# Antibody swaps against an Lrp/AsnC family regulator

An arginine, with another right beside it, sits on a helix of the target, a bacterial Lrp/AsnC family transcriptional regulator. The binder is an antibody Fv.

Target sequence: MYRAYILMETLGGKSGEVVRALREISGITVADVVTGPYDVIAVAQGPDQRAIGMLVLNQVRRIPGISKTMTCLAVDS

Starting design: VH: QVQLVQSGAEVKKPGASVKVSCKGSGYTFIDYEMHWVRQAPGQRLEWIGEIFPLPLFIKYNQKFKGRVTLTVDISASTAYMELSSLRSEDTAVYYCARQEFDGEILFLDIWGQGTLVTVSS VL: DVVMTQSPLSLPVTPGEPASISCRSSQSLVDQDGLNQLNWYLQKPGQSPQLLIYGASNRASGVPDRFSGSGSGTDFTLKISRVEAEDVGVYYCMQILGLPGTFGQGTKVEIK

Co-folded model of the target and the binder:
Amino acid sequence: MYRAYILMETLGGKSGEVVRALREISGITVADVVTGPYDVIAVAQGPDQRAIGMLVLNQVRRIPGISKTMTCLAVDS
Amino acid sequence: QVQLVQSGAEVKKPGASVKVSCKGSGYTFIDYEMHWVRQAPGQRLEWIGEIFPLPLFIKYNQKFKGRVTLTVDISASTAYMELSSLRSEDTAVYYCARQEFDGEILFLDIWGQGTLVTVSS
Amino acid sequence: DVVMTQSPLSLPVTPGEPASISCRSSQSLVDQDGLNQLNWYLQKPGQSPQLLIYGASNRASGVPDRFSGSGSGTDFTLKISRVEAEDVGVYYCMQILGLPGTFGQGTKVEIK
């Protein structure tokens, strides 16, 4: 299984709604509001890089209130 | 060659259900989303919903809420759309279409041949 | 719902002449990365829709150079520089950025 960290900026006041939506997505194992340069971080799992990419493109990026996403694949652990 | 082959035309009575199949070949089925779109006679194309096989994710047009069910059979490389409680206004050609991407742009690159569903009393 | 509005709805053309089709959306189709999520399809008589242009301006594989797309945000244009007989059919703009996915009314292009 491949793992990725999805770093998200949200529109003002939308972080809670975004986290709730992320937690309903199959393949999202963690979603939290965080401090720092991003507003929300999620952890995604999938059988390969393409599955994670499709989850981000089709589900994560279509959640209302997200203004930016950055996907960081977990490297060999 | 990538192909989507749909099941044949159906004639149904109001209140019945129909299940249309869409078999994909020439590509890795689980790597792509499948969309369903219909076109009533003389009308614009209308989006029904989308399904990604694995992990399973489904979204529906709320216009059809409670009446449409999208499923896949991964071992058969086949997607299904079932529409229940049929009405005369559900008479249409039903299409499946594969979603492809280029970078982060999403589009429907390959379409099935269409399945005519006629609902008449 | 994102409303997609095409004009004209009927476009009779003389072979060899240019054609232009407009599509306007009720909401911006610019995504998080500044990309326009607007696609164009052609449905030839008796056929399934086929992709022409994706991302407002990118020609799909096998689509002739006479087709071009432009526009951004809410206003988009499909142009055919020199219409040929094989170009007849109904042209649709479509978005799936918002839910539900929606299509324009269609523009019927026919030879006069």

Every structure and outcome here reflects a computed view of the interface, not a laboratory measurement. Numbering is sequential along each chain. Binder residues are marked VH or VL, and unmarked residues belong to the target.

## VH E50Q + VL L97Y

VH Glu50 lies in CDR-H2 and VL Leu97 in CDR-L3, but the starting design has no reliable pose from which to read contacts. Can you tell what these swaps do to affinity?

They lower predicted affinity. The pose stays uncertain, so contacts cannot explain the loss.

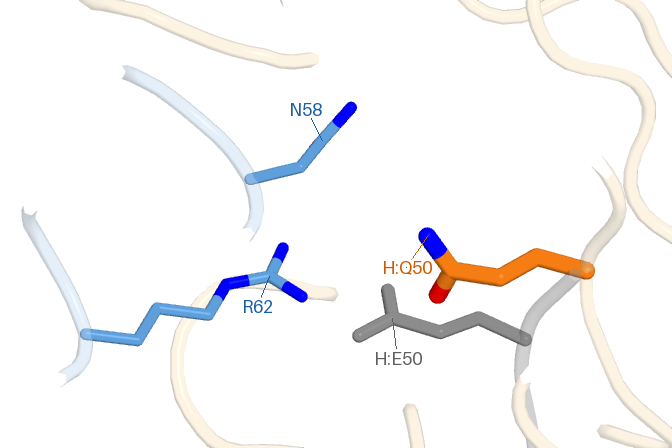
VH E50Q near Asn58 and Arg62, with the old side chain gray, the new one orange and target residues blue. Here and below, any dashes link polar atoms that lie close in one sampled model; the text counts only contacts that most of the models share.

## VH E50R + VL D31N

Neither VH Glu50 nor VL Asp31, in CDR-L1, has a defined partner in the start. How does replacing both acids alter the interaction?

The modelled interaction is diminished, again without a settled pose. Losing negative charge may suit this arginine-rich surface poorly.

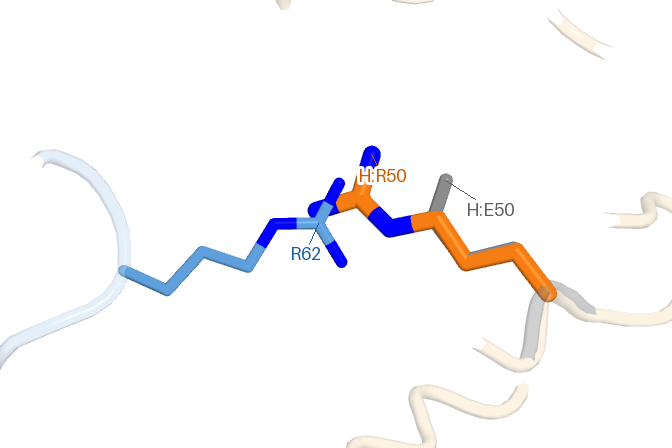
VH E50R near Arg62, with the old binder laid onto the new pose.

## VL Q32F

What does a phenylalanine in place of VL Gln32, a CDR-L1 residue with unresolved contacts, do to affinity?

Nothing meaningful: predicted affinity holds steady, and the start remains the best design so far. The ring rests against Arg61, Ile66, Ser67 and Thr69, apparently for no net benefit.

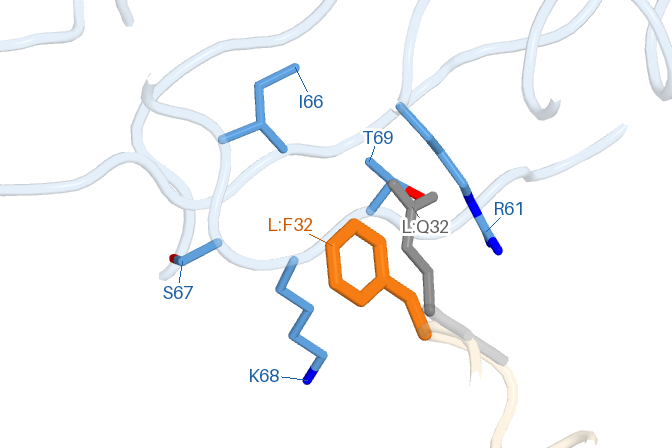
VL Q32F near Arg61, Ile66, Ser67 and Thr69, with the old binder laid onto the new pose.

## VH F52V + VH F57N

These swaps remove two CDR-H2 rings whose placement on the target is uncertain. Does the variant outperform the start?

It does in the prediction, and both swaps are carried forward. A pose emerges in which VH Val52 grazes Met54 and Gln59, while VH Asn57 hydrogen-bonds to the Ser26 backbone and lies against Ser26 and Gln59. Less bulk or the new polar contact may help the loop settle, but neither swap is tested alone.

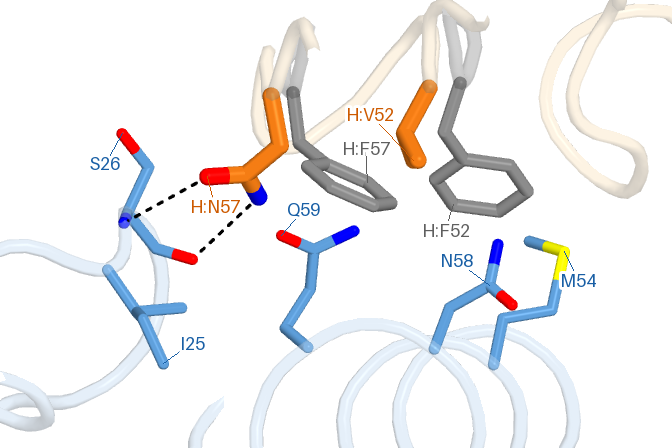
VH F52V + VH F57N near Ile25, Ser26, Met54, Asn58 and Gln59.

## VH F101V + VL D31Y

In the best design so far, VH Phe101 of CDR-H3 nestles against Arg50, Met54 and Leu57, and VL Asp31 forms a salt bridge with Arg61. Is it true that replacing both would improve binding?

No, predicted binding is far weaker, and the pose becomes unreliable. Giving up a hydrophobic contact and a charge pair together probably leaves too little to position the antibody.

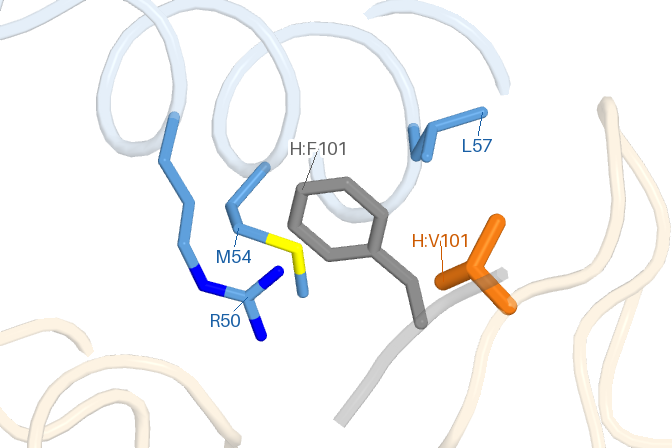
VH F101V near Arg50, Met54 and Leu57.

## VH F101S + VL Q32I

VH Phe101 covers that same patch, while VL Gln32 touches Arg61 and Lys68 and hydrogen-bonds to Thr69. Can you tell what serine and isoleucine do to affinity?

They lower computed affinity. VH Ser101 only brushes Leu57, and VL Ile32 meets Arg61, Ile66 and Ser67 without hydrogen bonds. Nearby, VH Asp31 gains a salt bridge to Arg50 but loses a backbone hydrogen bond to it. The missing ring, the missing amide or both could explain the drop.

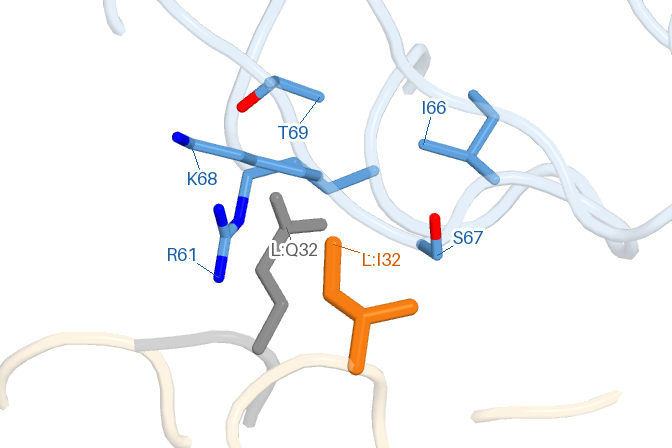
VL Q32I near Arg61, Ile66, Ser67, Lys68 and Thr69.

## VH L106K

VH Leu106 of CDR-H3 leans on Leu57 and Asn58. How does lysine here alter the interaction?

The predicted interaction is diminished. The lysine sits close to Arg62, and VH Glu50 loses its hydrogen bond to Asn58. Repulsion between positive charges is a likely cause.

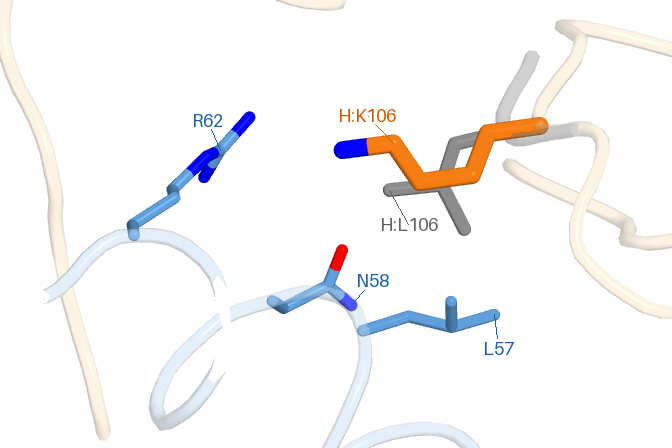
VH L106K near Leu57, Asn58 and Arg62.

## VL L97W

VL Leu97 only just reaches Arg62. What does tryptophan do to the binder's affinity?

It raises predicted affinity greatly and is carried forward. VL Trp97 lies against both Arg61 and Arg62, and VL Gln32 now hydrogen-bonds to Arg61 and the Ile66 backbone, although some VH contacts are lost. A broad, electron-rich ring suits arginine side chains, which probably accounts for the gain.

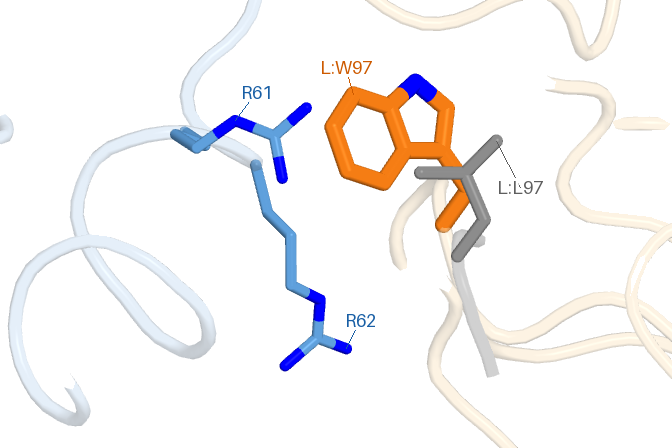
VL L97W near Arg61 and Arg62.

## VL D31N + VL Q32M

VL Asp31 pairs with Arg61, while VL Gln32 hydrogen-bonds to Arg61 and Ile66 and touches Ser67. Does this variant outperform the best design so far?

No, it is predicted to underperform. VL Asn31 holds no lasting contact, and VL Met32 touches Arg61, Ile66 and Ser67 without hydrogen bonding. Nonpolar contact seems a poor substitute for the polar network around Arg61.

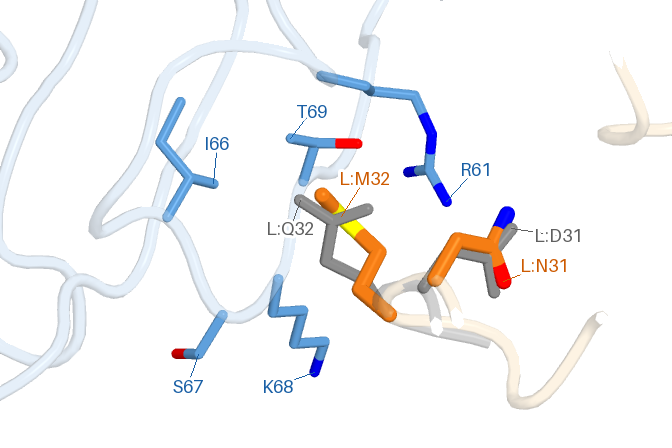
VL D31N + VL Q32M near Arg61, Ile66 and Ser67.

## VH L56I + VH K59E

In CDR-H2, the backbone of VH Leu56 hydrogen-bonds to Ser26, and VH Lys59 hydrogen-bonds to Gln59. Is it true that this variant would bind better?

No, it is expected to bind less well. VH Ile56 keeps the backbone bond, but VH Glu59 hardly reaches Gln59. That lost hydrogen bond may contribute, though charges also shift elsewhere: VH Asp31 nears the like-charged Asp48, and VH Glu100 pairs with Arg50.

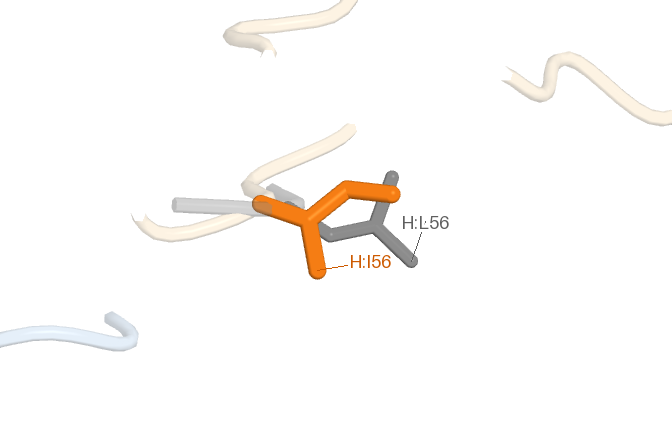
VH L56I, with no target residue close enough to be drawn.

## VL D31Y

VL Asp31, a salt-bridge partner of Arg61, now changes alone. Can you tell what tyrosine does to affinity?

It lowers predicted affinity sharply. The tyrosine finds no stable contact, and VL Gln32 leaves Ser67. Losing the charge pair is the likely cost, and the milder losses of the asparagine variants suggest that bulk adds to it.

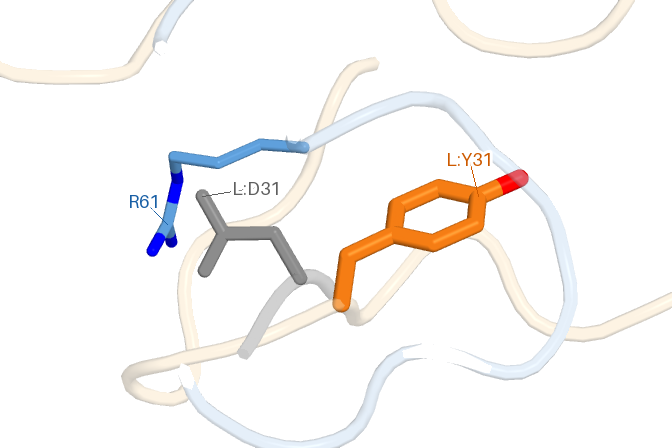
VL D31Y near Arg61.

## VH D31I + VL D31N

VH Asp31 of CDR-H1 holds Arg50 through a salt bridge, packing and a backbone hydrogen bond, while VL Asp31 pairs with Arg61. How do these swaps alter the interaction?

The computed interaction is diminished. VH Ile31 keeps the packing and backbone bond, while VL Asn31 merely skims Arg61. Losing both salt bridges probably outweighs the contacts gained elsewhere.

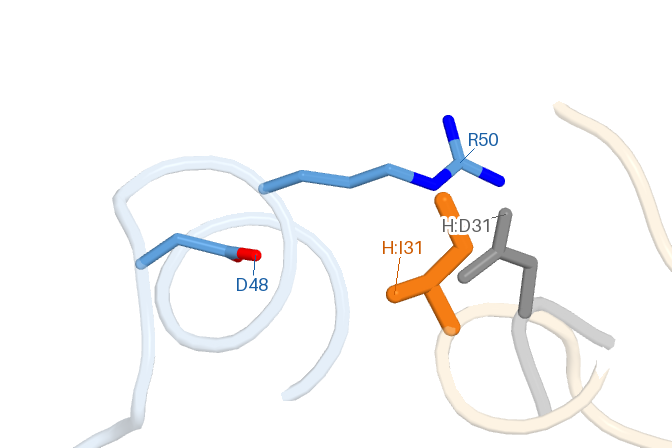
VH D31I near Asp48 and Arg50.

## VH L106Y + VL I96E

VH Leu106 now rests on Arg62, which also hydrogen-bonds to the backbone of VL Ile96 in CDR-L3. What does this pair of swaps do to affinity?

Predicted affinity falls steeply. VL Glu96 keeps the backbone bond, and VH Tyr106 hydrogen-bonds to Arg61 and the Leu57 backbone. However, VH Phe101 leaves Met54, and VH Glu104 loses its packing against Leu57 and Arg61. The tyrosine may crowd CDR-H3, though the glutamate could share the blame.

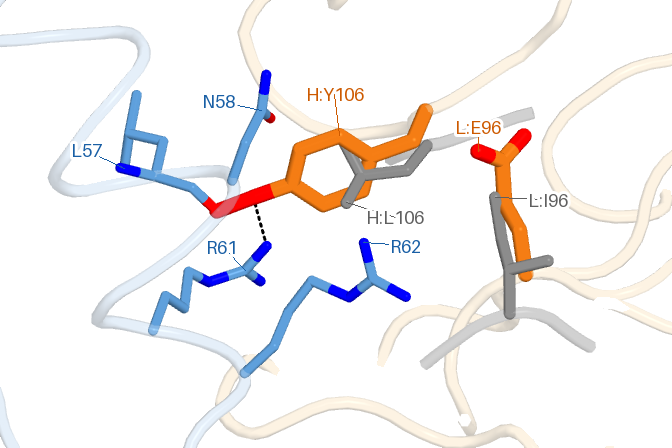
VH L106Y + VL I96E near Leu57, Asn58, Arg61 and Arg62.

## VH P55Y

VH Pro55 of CDR-H2 touches Ser26. Does a variant with tyrosine here outperform the best design so far?

Yes, it is predicted to bind better, and the swap is kept. VH Tyr55 spreads over Ser26, Gly27, Ala51 and Leu55, hydrogen-bonds to the Gln45 backbone, and takes over the backbone bond to Ser26 from VH Leu56. VH Leu54 also reaches Ala51. The ring appears to cover surface that proline leaves open.

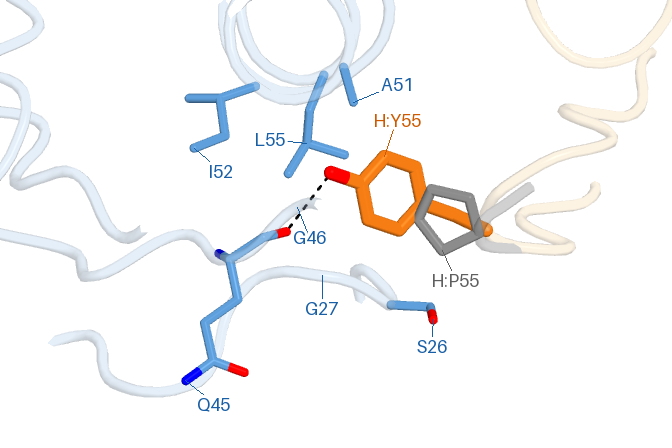
VH P55Y near Ser26, Gly27, Gln45, Ala51 and Leu55.

## VH D31I + VH Y32K

VH Asp31 lies against Arg50 in a salt bridge, and its neighbor VH Tyr32 grazes the same arginine. Is it true that replacing them would improve binding?

No, modelled binding weakens. VH Ile31 still touches Arg50 but cannot pair with its charge, and VH Lys32 has no consistent partner. A more positive loop probably suits Arg50 less well.

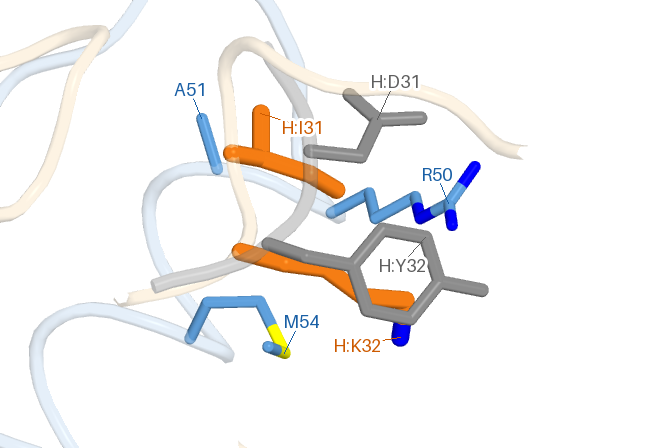
VH D31I + VH Y32K near Arg50, Ala51 and Met54.

## VH F52V + VH P55Y + VH F57N + VL L97W

Which design is best overall? The one carrying these four swaps has a confidently modelled interface and is predicted to bind far better than the start.

Final design: VH: QVQLVQSGAEVKKPGASVKVSCKGSGYTFIDYEMHWVRQAPGQRLEWIGEIVPLYLNIKYNQKFKGRVTLTVDISASTAYMELSSLRSEDTAVYYCARQEFDGEILFLDIWGQGTLVTVSS VL: DVVMTQSPLSLPVTPGEPASISCRSSQSLVDQDGLNQLNWYLQKPGQSPQLLIYGASNRASGVPDRFSGSGSGTDFTLKISRVEAEDVGVYYCMQIWGLPGTFGQGTKVEIK

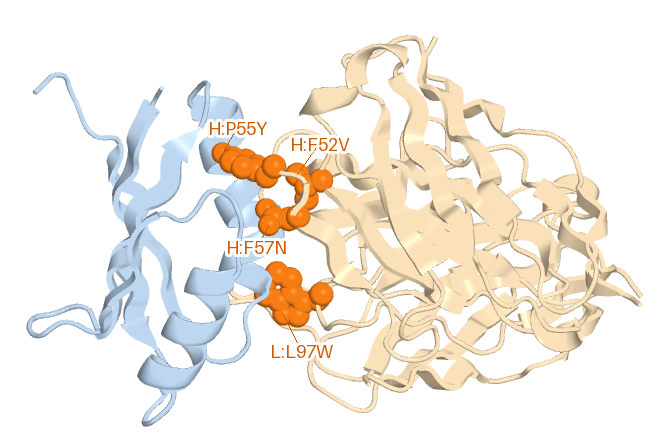
The final complex, with the target pale blue, the binder pale orange and side chains that differ from the start as orange spheres.

What does this target want from a binder? The predictions favor acids and a broad aromatic ring around its arginines. VL Asp31 at Arg61 and VL Trp97 across Arg61 and Arg62 have the clearest support. In the final model, VL Asp33 and VH Glu104 also pair with Arg61, VH Glu50 with Arg62, and VH Asp31 with Arg50.

On the uncharged surface, they favor VH Tyr55 over Ala51 and Leu55. Paired swaps lend less direct support to VH Phe101 on Met54 and Leu57, the compact VH Val52, and hydrogen-bonding amides at VH Asn57 and VL Gln32.

They disfavor removing the acids that face arginines and putting a positive charge beside Arg62. VH Leu106 is best left a medium-sized hydrophobic residue, since a bulkier one may displace its CDR-H3 neighbors.